Nanobody designs against bovine METTL21A

The surface covered by the modelled nanobody lay near the C-terminus of the target, across a helix and the strands and loops beside it. The target was the protein N-lysine methyltransferase METTL21A from Bos taurus. All structures and binding outcomes here were predicted in silico from a model of the interface, not measured.

Target sequence: MALVPYTETAEMGLQRFHKPLATFSFANHTIQIRQDWKQLGVAAVVWDAAVVLATYLEMGTVELRGCSAVELGAGTGLVGIVAALLGAHVTITDRKVALEFLKSNVQANLPPHIQPKAVVKELTWGQNLGRFSPGEFDLILGADIIYLEETFTDLLQTLEHLCSNHSVVLLACRIRYERDYNFLAMLERQFTVSKVHYDSEKDVHIYKAQRRCLREDL

Starting nanobody (VHH): DVQLVESGGGLVQAGGSLRLSCAASGFTFSDYYMYWGRQAPGKGREWVSGIGLSGSITAYASSVKGRFTISRDNAKNTLYLQMNNLKPEDTALYYCARAKFDGSGKLTADYWGQGTQVTVSS

Predicted starting complex, target first:
Amino acid sequence: MALVPYTETAEMGLQRFHKPLATFSFANHTIQIRQDWKQLGVAAVVWDAAVVLATYLEMGTVELRGCSAVELGAGTGLVGIVAALLGAHVTITDRKVALEFLKSNVQANLPPHIQPKAVVKELTWGQNLGRFSPGEFDLILGADIIYLEETFTDLLQTLEHLCSNHSVVLLACRIRYERDYNFLAMLERQFTVSKVHYDSEKDVHIYKAQRRCLREDL
Amino acid sequence: DVQLVESGGGLVQAGGSLRLSCAASGFTFSDYYMYWGRQAPGKGREWVSGIGLSGSITAYASSVKGRFTISRDNAKNTLYLQMNNLKPEDTALYYCARAKFDGSGKLTADYWGQGTQVTVSS
């Protein structure tokens, strides 16, 4: 999730981010996301990439019932909330400064019988990864987390740690600059990467990544 | 001997189309990231488009997005650029390049072809 003011913020029309609530309909639920641009900036507003990823999950091309998932850079929590409503057991993560805000959105939008399926935890990319076991998650979700070049190495290290050979990564992002392509090229060194969706109205791509298969010992 | 040989350039009217090819030899083509670049007279080189190892990952400069399509055929060791709705400002020498990660982890072009001229008349 974006943690620093950036040119993309100006391009996305800041007026909608000043609304205290953004309302969505997913998984036959009304979801009301609290936004707090003034205190938390880009981490506390809903970006188009999160909406596109949530829409993609709702399409049913990925089976979420019984799935163990983690969301990286969750921001407001929209994607993690939708994944939980669709039946996943979801660990929803961001940096420590965003956790209380994230937890409030998650708690406000999940029915009591779904709330045990979602847990909010701290994860700073590239740090203290031993808190999470490799292969713990079937599905790794990220919306709009490819935007600061200085984080690319830490993000890749986090993905390499979290994924087993059966894990699937779904990344929703815009690819607008050579540096955005360079992250995808970094990822492709360790992962098989394919484009599985494109929203032309919002110019958001969804990429699927899986670790390259290793030869099994006999 | 690494070779990258571009073809398919020529003179075309504005609004027209061309398809460029880049034939690669002397290396394992599927191991390399590939770029198209261009250079207009009296100007520096401009990155146009890039494509990943399998062809799934593509990116475009904003000036050509929606009009140009990069692709590769790893079985034929060939890179392509489909150029549609050409404009006079697209007039340039177009060249392909291969790239790999250097020792610092940066994706860097390490060989360029000689280029094929594209001239778009009004």

Residues are numbered sequentially along each chain, not by an antibody scheme. Every mutation was made in the binder, and each design was compared with the parent sequence, meaning the best one up to that point.

The first design, L107W in CDR3, scored below the parent sequence. Neither it nor the starting nanobody could be placed reliably on the target, so no contacts explained the cost of the larger, aromatic side chain. The mutation was dropped.

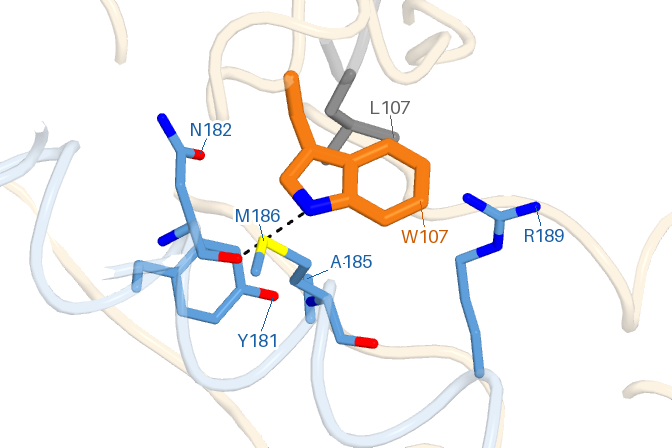
L107W near target Y181, N182, A185, M186 and R189, with the old side chain in gray, the new one in orange and target residues in blue. These views use one predicted model apiece and draw its polar contacts as dashes; the text goes by what most predictions agree on, which may be fewer bonds.

Y33V in CDR1, I57F in CDR2 and L107Y in CDR3 were made together, and predicted binding was reduced. The binding mode remained uncertain, and the loss could not be assigned to any one mutation. None was kept.

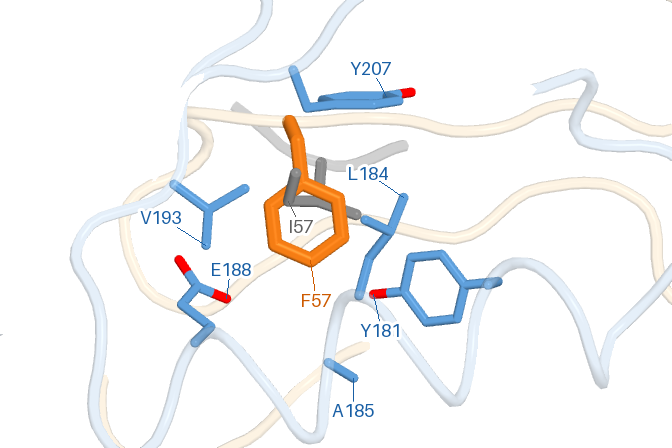
I57F with target Y181, L184, A185, E188, V193 and Y207.

S56M in CDR2 was computed to be unfavorable. It exchanged a small hydroxyl side chain for a longer, nonpolar one, but without a dependable model of either complex the cause stayed unknown. Serine was retained.

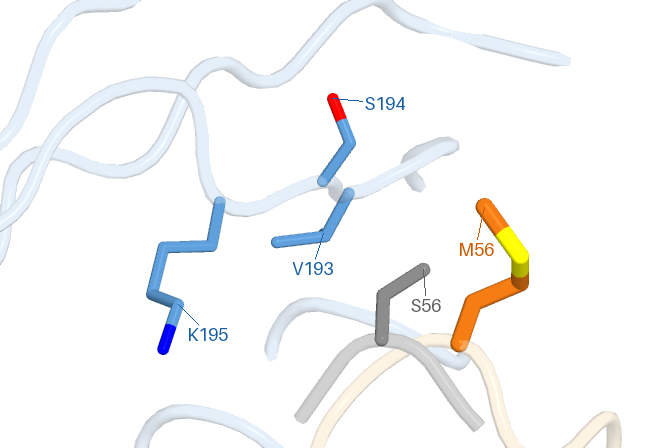
S56M beside target V193, S194 and K195.

The design carrying G50I, at the start of CDR2, was expected to be a weaker binder and was discarded. Isoleucine needs more room than glycine and allows fewer backbone angles, though the placement was again too uncertain to show whether either mattered.

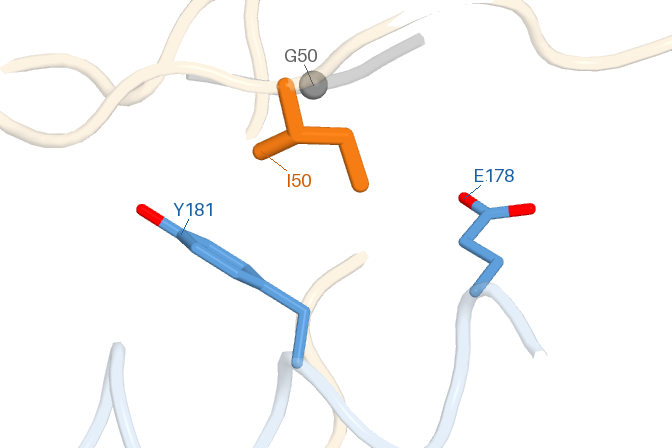
G50I with target E178 and Y181.

With L107P, predicted binding was reduced. Proline shortened the side chain and removed a backbone NH from CDR3, but there were no trustworthy contacts to interpret. The starting nanobody remained the parent sequence.

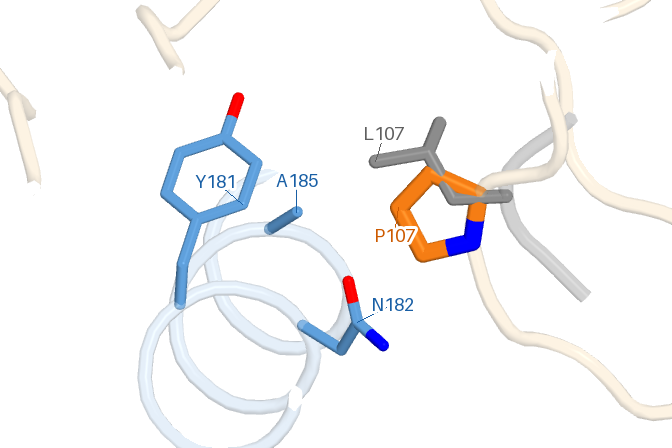
L107P near target Y181, N182 and A185.

L53P in CDR2 was computed to be highly favorable, and this design became the parent sequence. The nanobody now took up a defined position on the target, although P53 itself made no consistent contact with it. The benefit was therefore probably indirect: proline restricts the backbone and may have held CDR2 in a shape that suited the site.

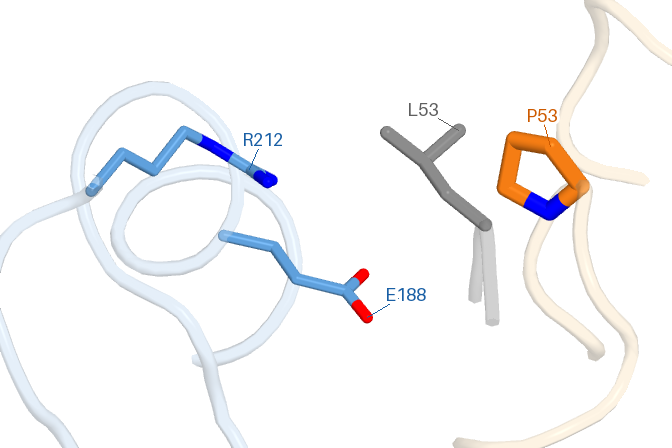
L53P with target E188 and R212.

The next design combined S54Y and T58V in CDR2 with A99N in CDR3, and it scored above the parent sequence. Binder S54 had made no lasting contact, whereas the longer Y54 rested against target E188. Binder T58 had grazed target Y181 and Y207, and V58 brushed only Y207. Binder N99 came just within reach of target Y181, where A99 had lacked a regular partner.

Elsewhere, the backbone of binder M34 gained a hydrogen bond to target Y181, and binder L107 settled against target A185. Binder Y35 lost its packing with target Y181 and its hydrogen bonds to target E178 and N182. The new contacts along the helix may have outweighed those losses, but no single mutation could be credited. All three were carried forward.

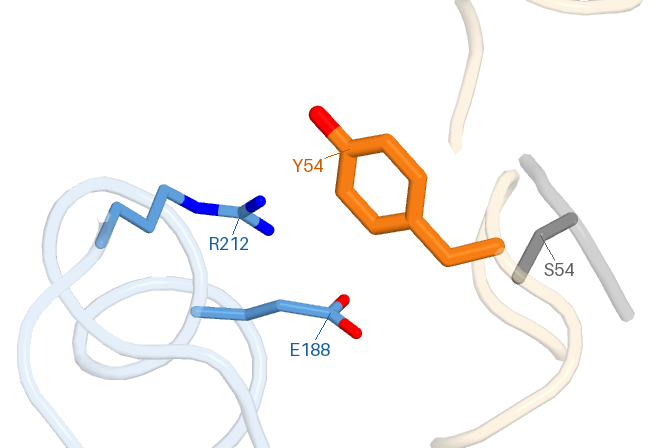
S54Y with target E188 and R212.

T108S in CDR3 left predicted binding essentially unchanged. Neither threonine nor serine engaged the target steadily, which may be why the methyl group mattered little. Binder I57, S62 and K106 gained packing against target V193, R176 and M186, respectively. Meanwhile, binder K65 lost a hydrogen bond to the backbone of target I175, and binder K106 lost its salt bridge with target E149. The parent sequence kept T108.

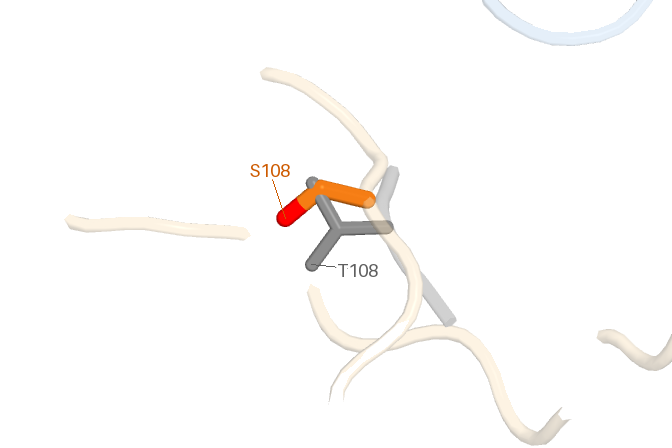
T108S, with no target residue near enough to be drawn.

K106Y in CDR3 scored about level with the parent sequence and was not adopted. The lysine's salt bridge with target E149 gave way to hydrogen bonds from the tyrosine to the E149 backbone and target T153, along with packing against target M186. Binder K65 also lost its hydrogen bond to target H205. The old and new interactions appeared to be of similar worth.

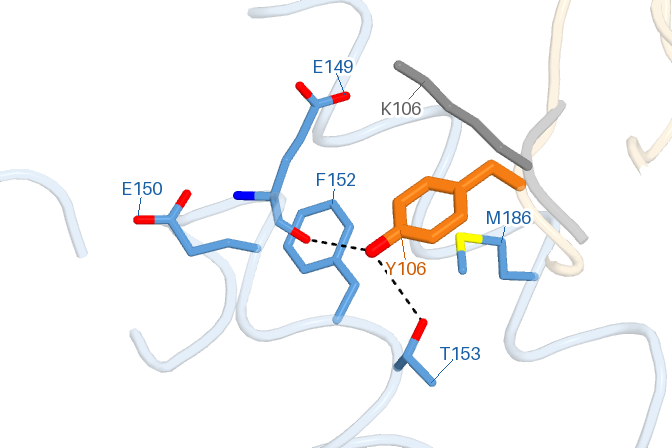
K106Y among target E149, E150, F152, T153 and M186.

L107E was expected to reduce affinity sharply. The leucine had lain against target Y181, N182 and A185, with a hydrogen bond from its backbone to N182. With glutamate, the nanobody could no longer be positioned with confidence. A likely reason was the cost of burying a charge against an aromatic ring and an alanine methyl group. Leucine stayed.

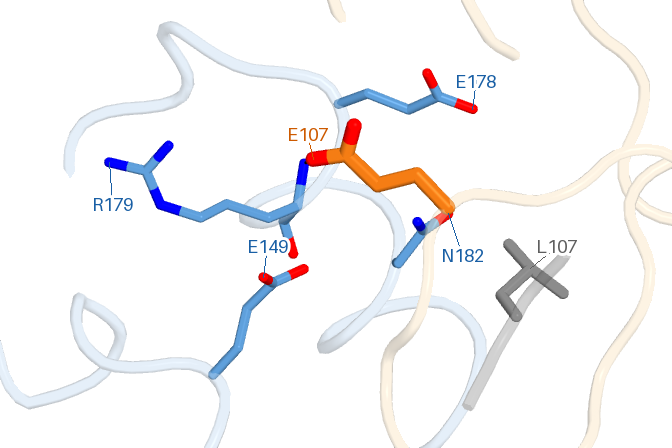
L107E, with the old binder laid onto the new pose, near target E149, E178, R179 and N182.

A59I in CDR2 was computed to be unfavorable and was rejected. The alanine had contacted target Y181, and isoleucine reached target I175 and L184 as well. Binder S62 also gained packing and a backbone-to-backbone hydrogen bond with target R176. These added contacts did not explain the result, though the branched side chain may have been too bulky for the space.

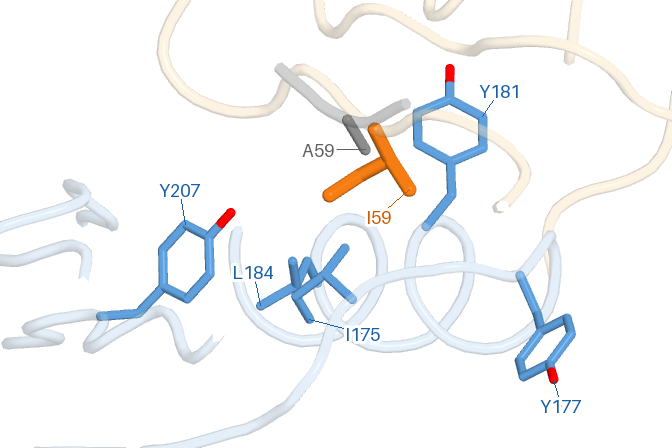
A59I with target I175, Y177, Y181, L184 and Y207.

A109V in CDR3 improved predicted binding and was taken into the parent sequence. Neither alanine nor valine had a persistent target contact, which suggested an indirect effect, perhaps on the shape of CDR3. Binder N99 now sat firmly against target Y181, and a hydrogen bond joined the backbones of binder S62 and target R176. The hydrogen bond from the backbone of binder I51 to target Y181 was lost, as was the salt bridge between binder K106 and target E149.

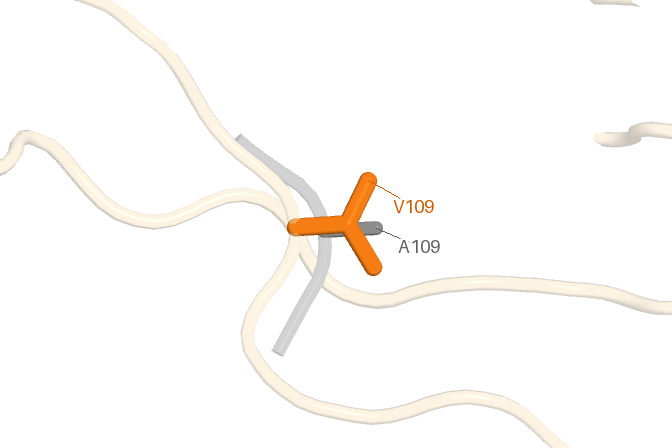
A109V, with no target residue within drawing distance.

The L107Q design was expected to be a much weaker binder and was set aside. Leucine had covered target Y181, N182 and A185, while glutamine kept only N182. Binder Y54 came away from target E188, and binder S56 and S62 lost their hydrogen bonds to the backbones of target V193 and R176, respectively. New hydrogen bonds from the binder I51 backbone to target Y181 and from binder S56 to target E188 apparently did not compensate. Because glutamine is neutral, this result and L107E together suggested that the patch disfavored polar side chains even without a charge.

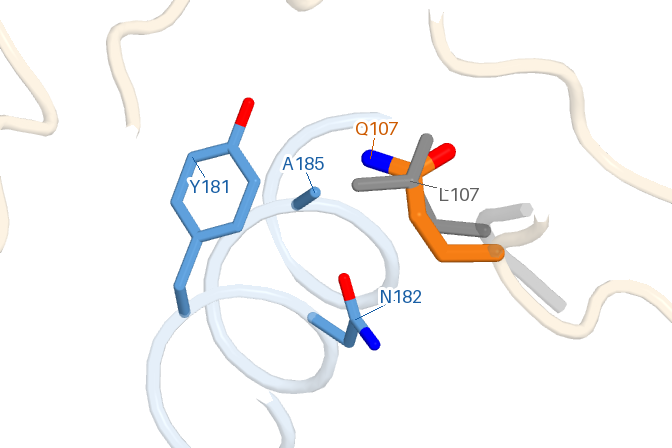
L107Q beside target Y181, N182 and A185.

I57Y in CDR2 scored far below the parent sequence, so isoleucine was retained. Both side chains contacted target Y181 and L184, but tyrosine met target Y207 in place of E188. Binder Y54 and A59 lost their packing with target E188 and Y181, respectively, and binder S56 lost its hydrogen bond to the target V193 backbone. Binder Y35 gained packing and a hydrogen bond with target E178, and binder W47 reached target I175. The pattern suggested that the large ring had shifted the nanobody into a poorer fit.

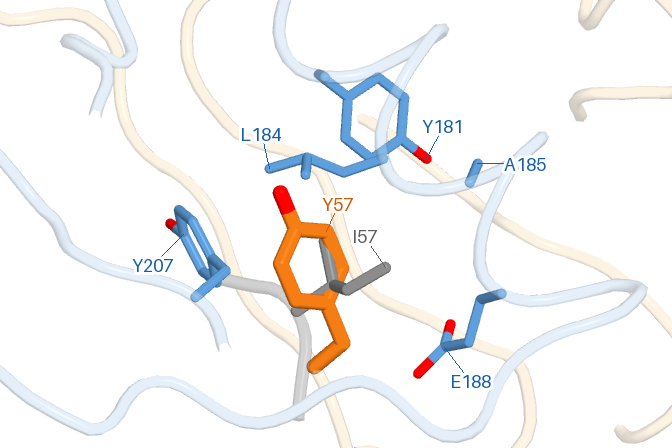
I57Y with target Y181, L184, A185, E188 and Y207.

The best design overall carried L53P, S54Y, T58V, A99N and A109V. Its interface was modelled with confidence, and it was expected to be a much stronger binder than the starting nanobody.

Final sequence: DVQLVESGGGLVQAGGSLRLSCAASGFTFSDYYMYWGRQAPGKGREWVSGIGPYGSIVAYASSVKGRFTISRDNAKNTLYLQMNNLKPEDTALYYCARNKFDGSGKLTVDYWGQGTQVTVSS

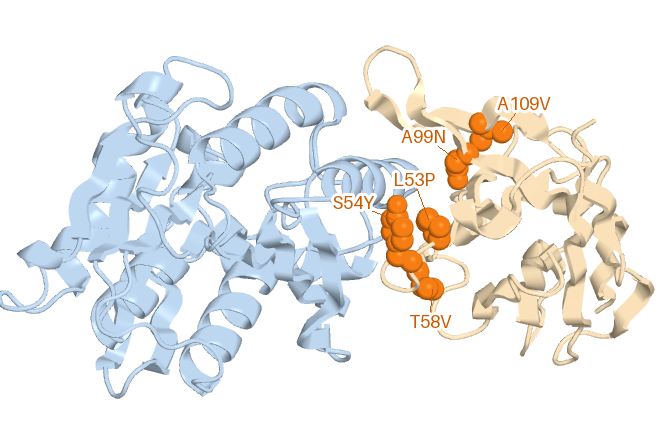
The whole final complex, with the target in pale blue, the binder in pale orange and the side chains that differ from the start as orange spheres.

Taken together, the predictions favored a binder that surrounded target Y181 with aromatic and aliphatic side chains. Binder Y33, Y35, W47, I57, A59 and L107 all lay against it in the final model, while binder N99 and the M34 backbone supplied hydrogen bonds. Further along the helix, binder F101 covered target A185, M186 and R189, and target E188 met a hydrogen bond from binder Y33 and packing from Y54. Polar contacts reached the neighboring strands and loop: binder S56 and S62 bonded to the backbones of target V193 and R176, and binder K65 formed a salt bridge with target D203 and hydrogen bonds to H205 and the I175 backbone.

Among the binder positions tested, the predictions favored medium-sized aliphatic side chains at 57 and 107 and a small one at 59. They also favored proline at 53 and valine at 109, both without steady target contact, and Y54, V58 and N99 as a set. Positions 106 and 108 tolerated the replacements tried. The clearest things to avoid were glutamate or glutamine at 107 and tyrosine at 57, followed by isoleucine at 59. Tryptophan or proline at 107, methionine at 56 and isoleucine at 50 were also computed to be unfavorable, but were tested only while the binding mode was uncertain.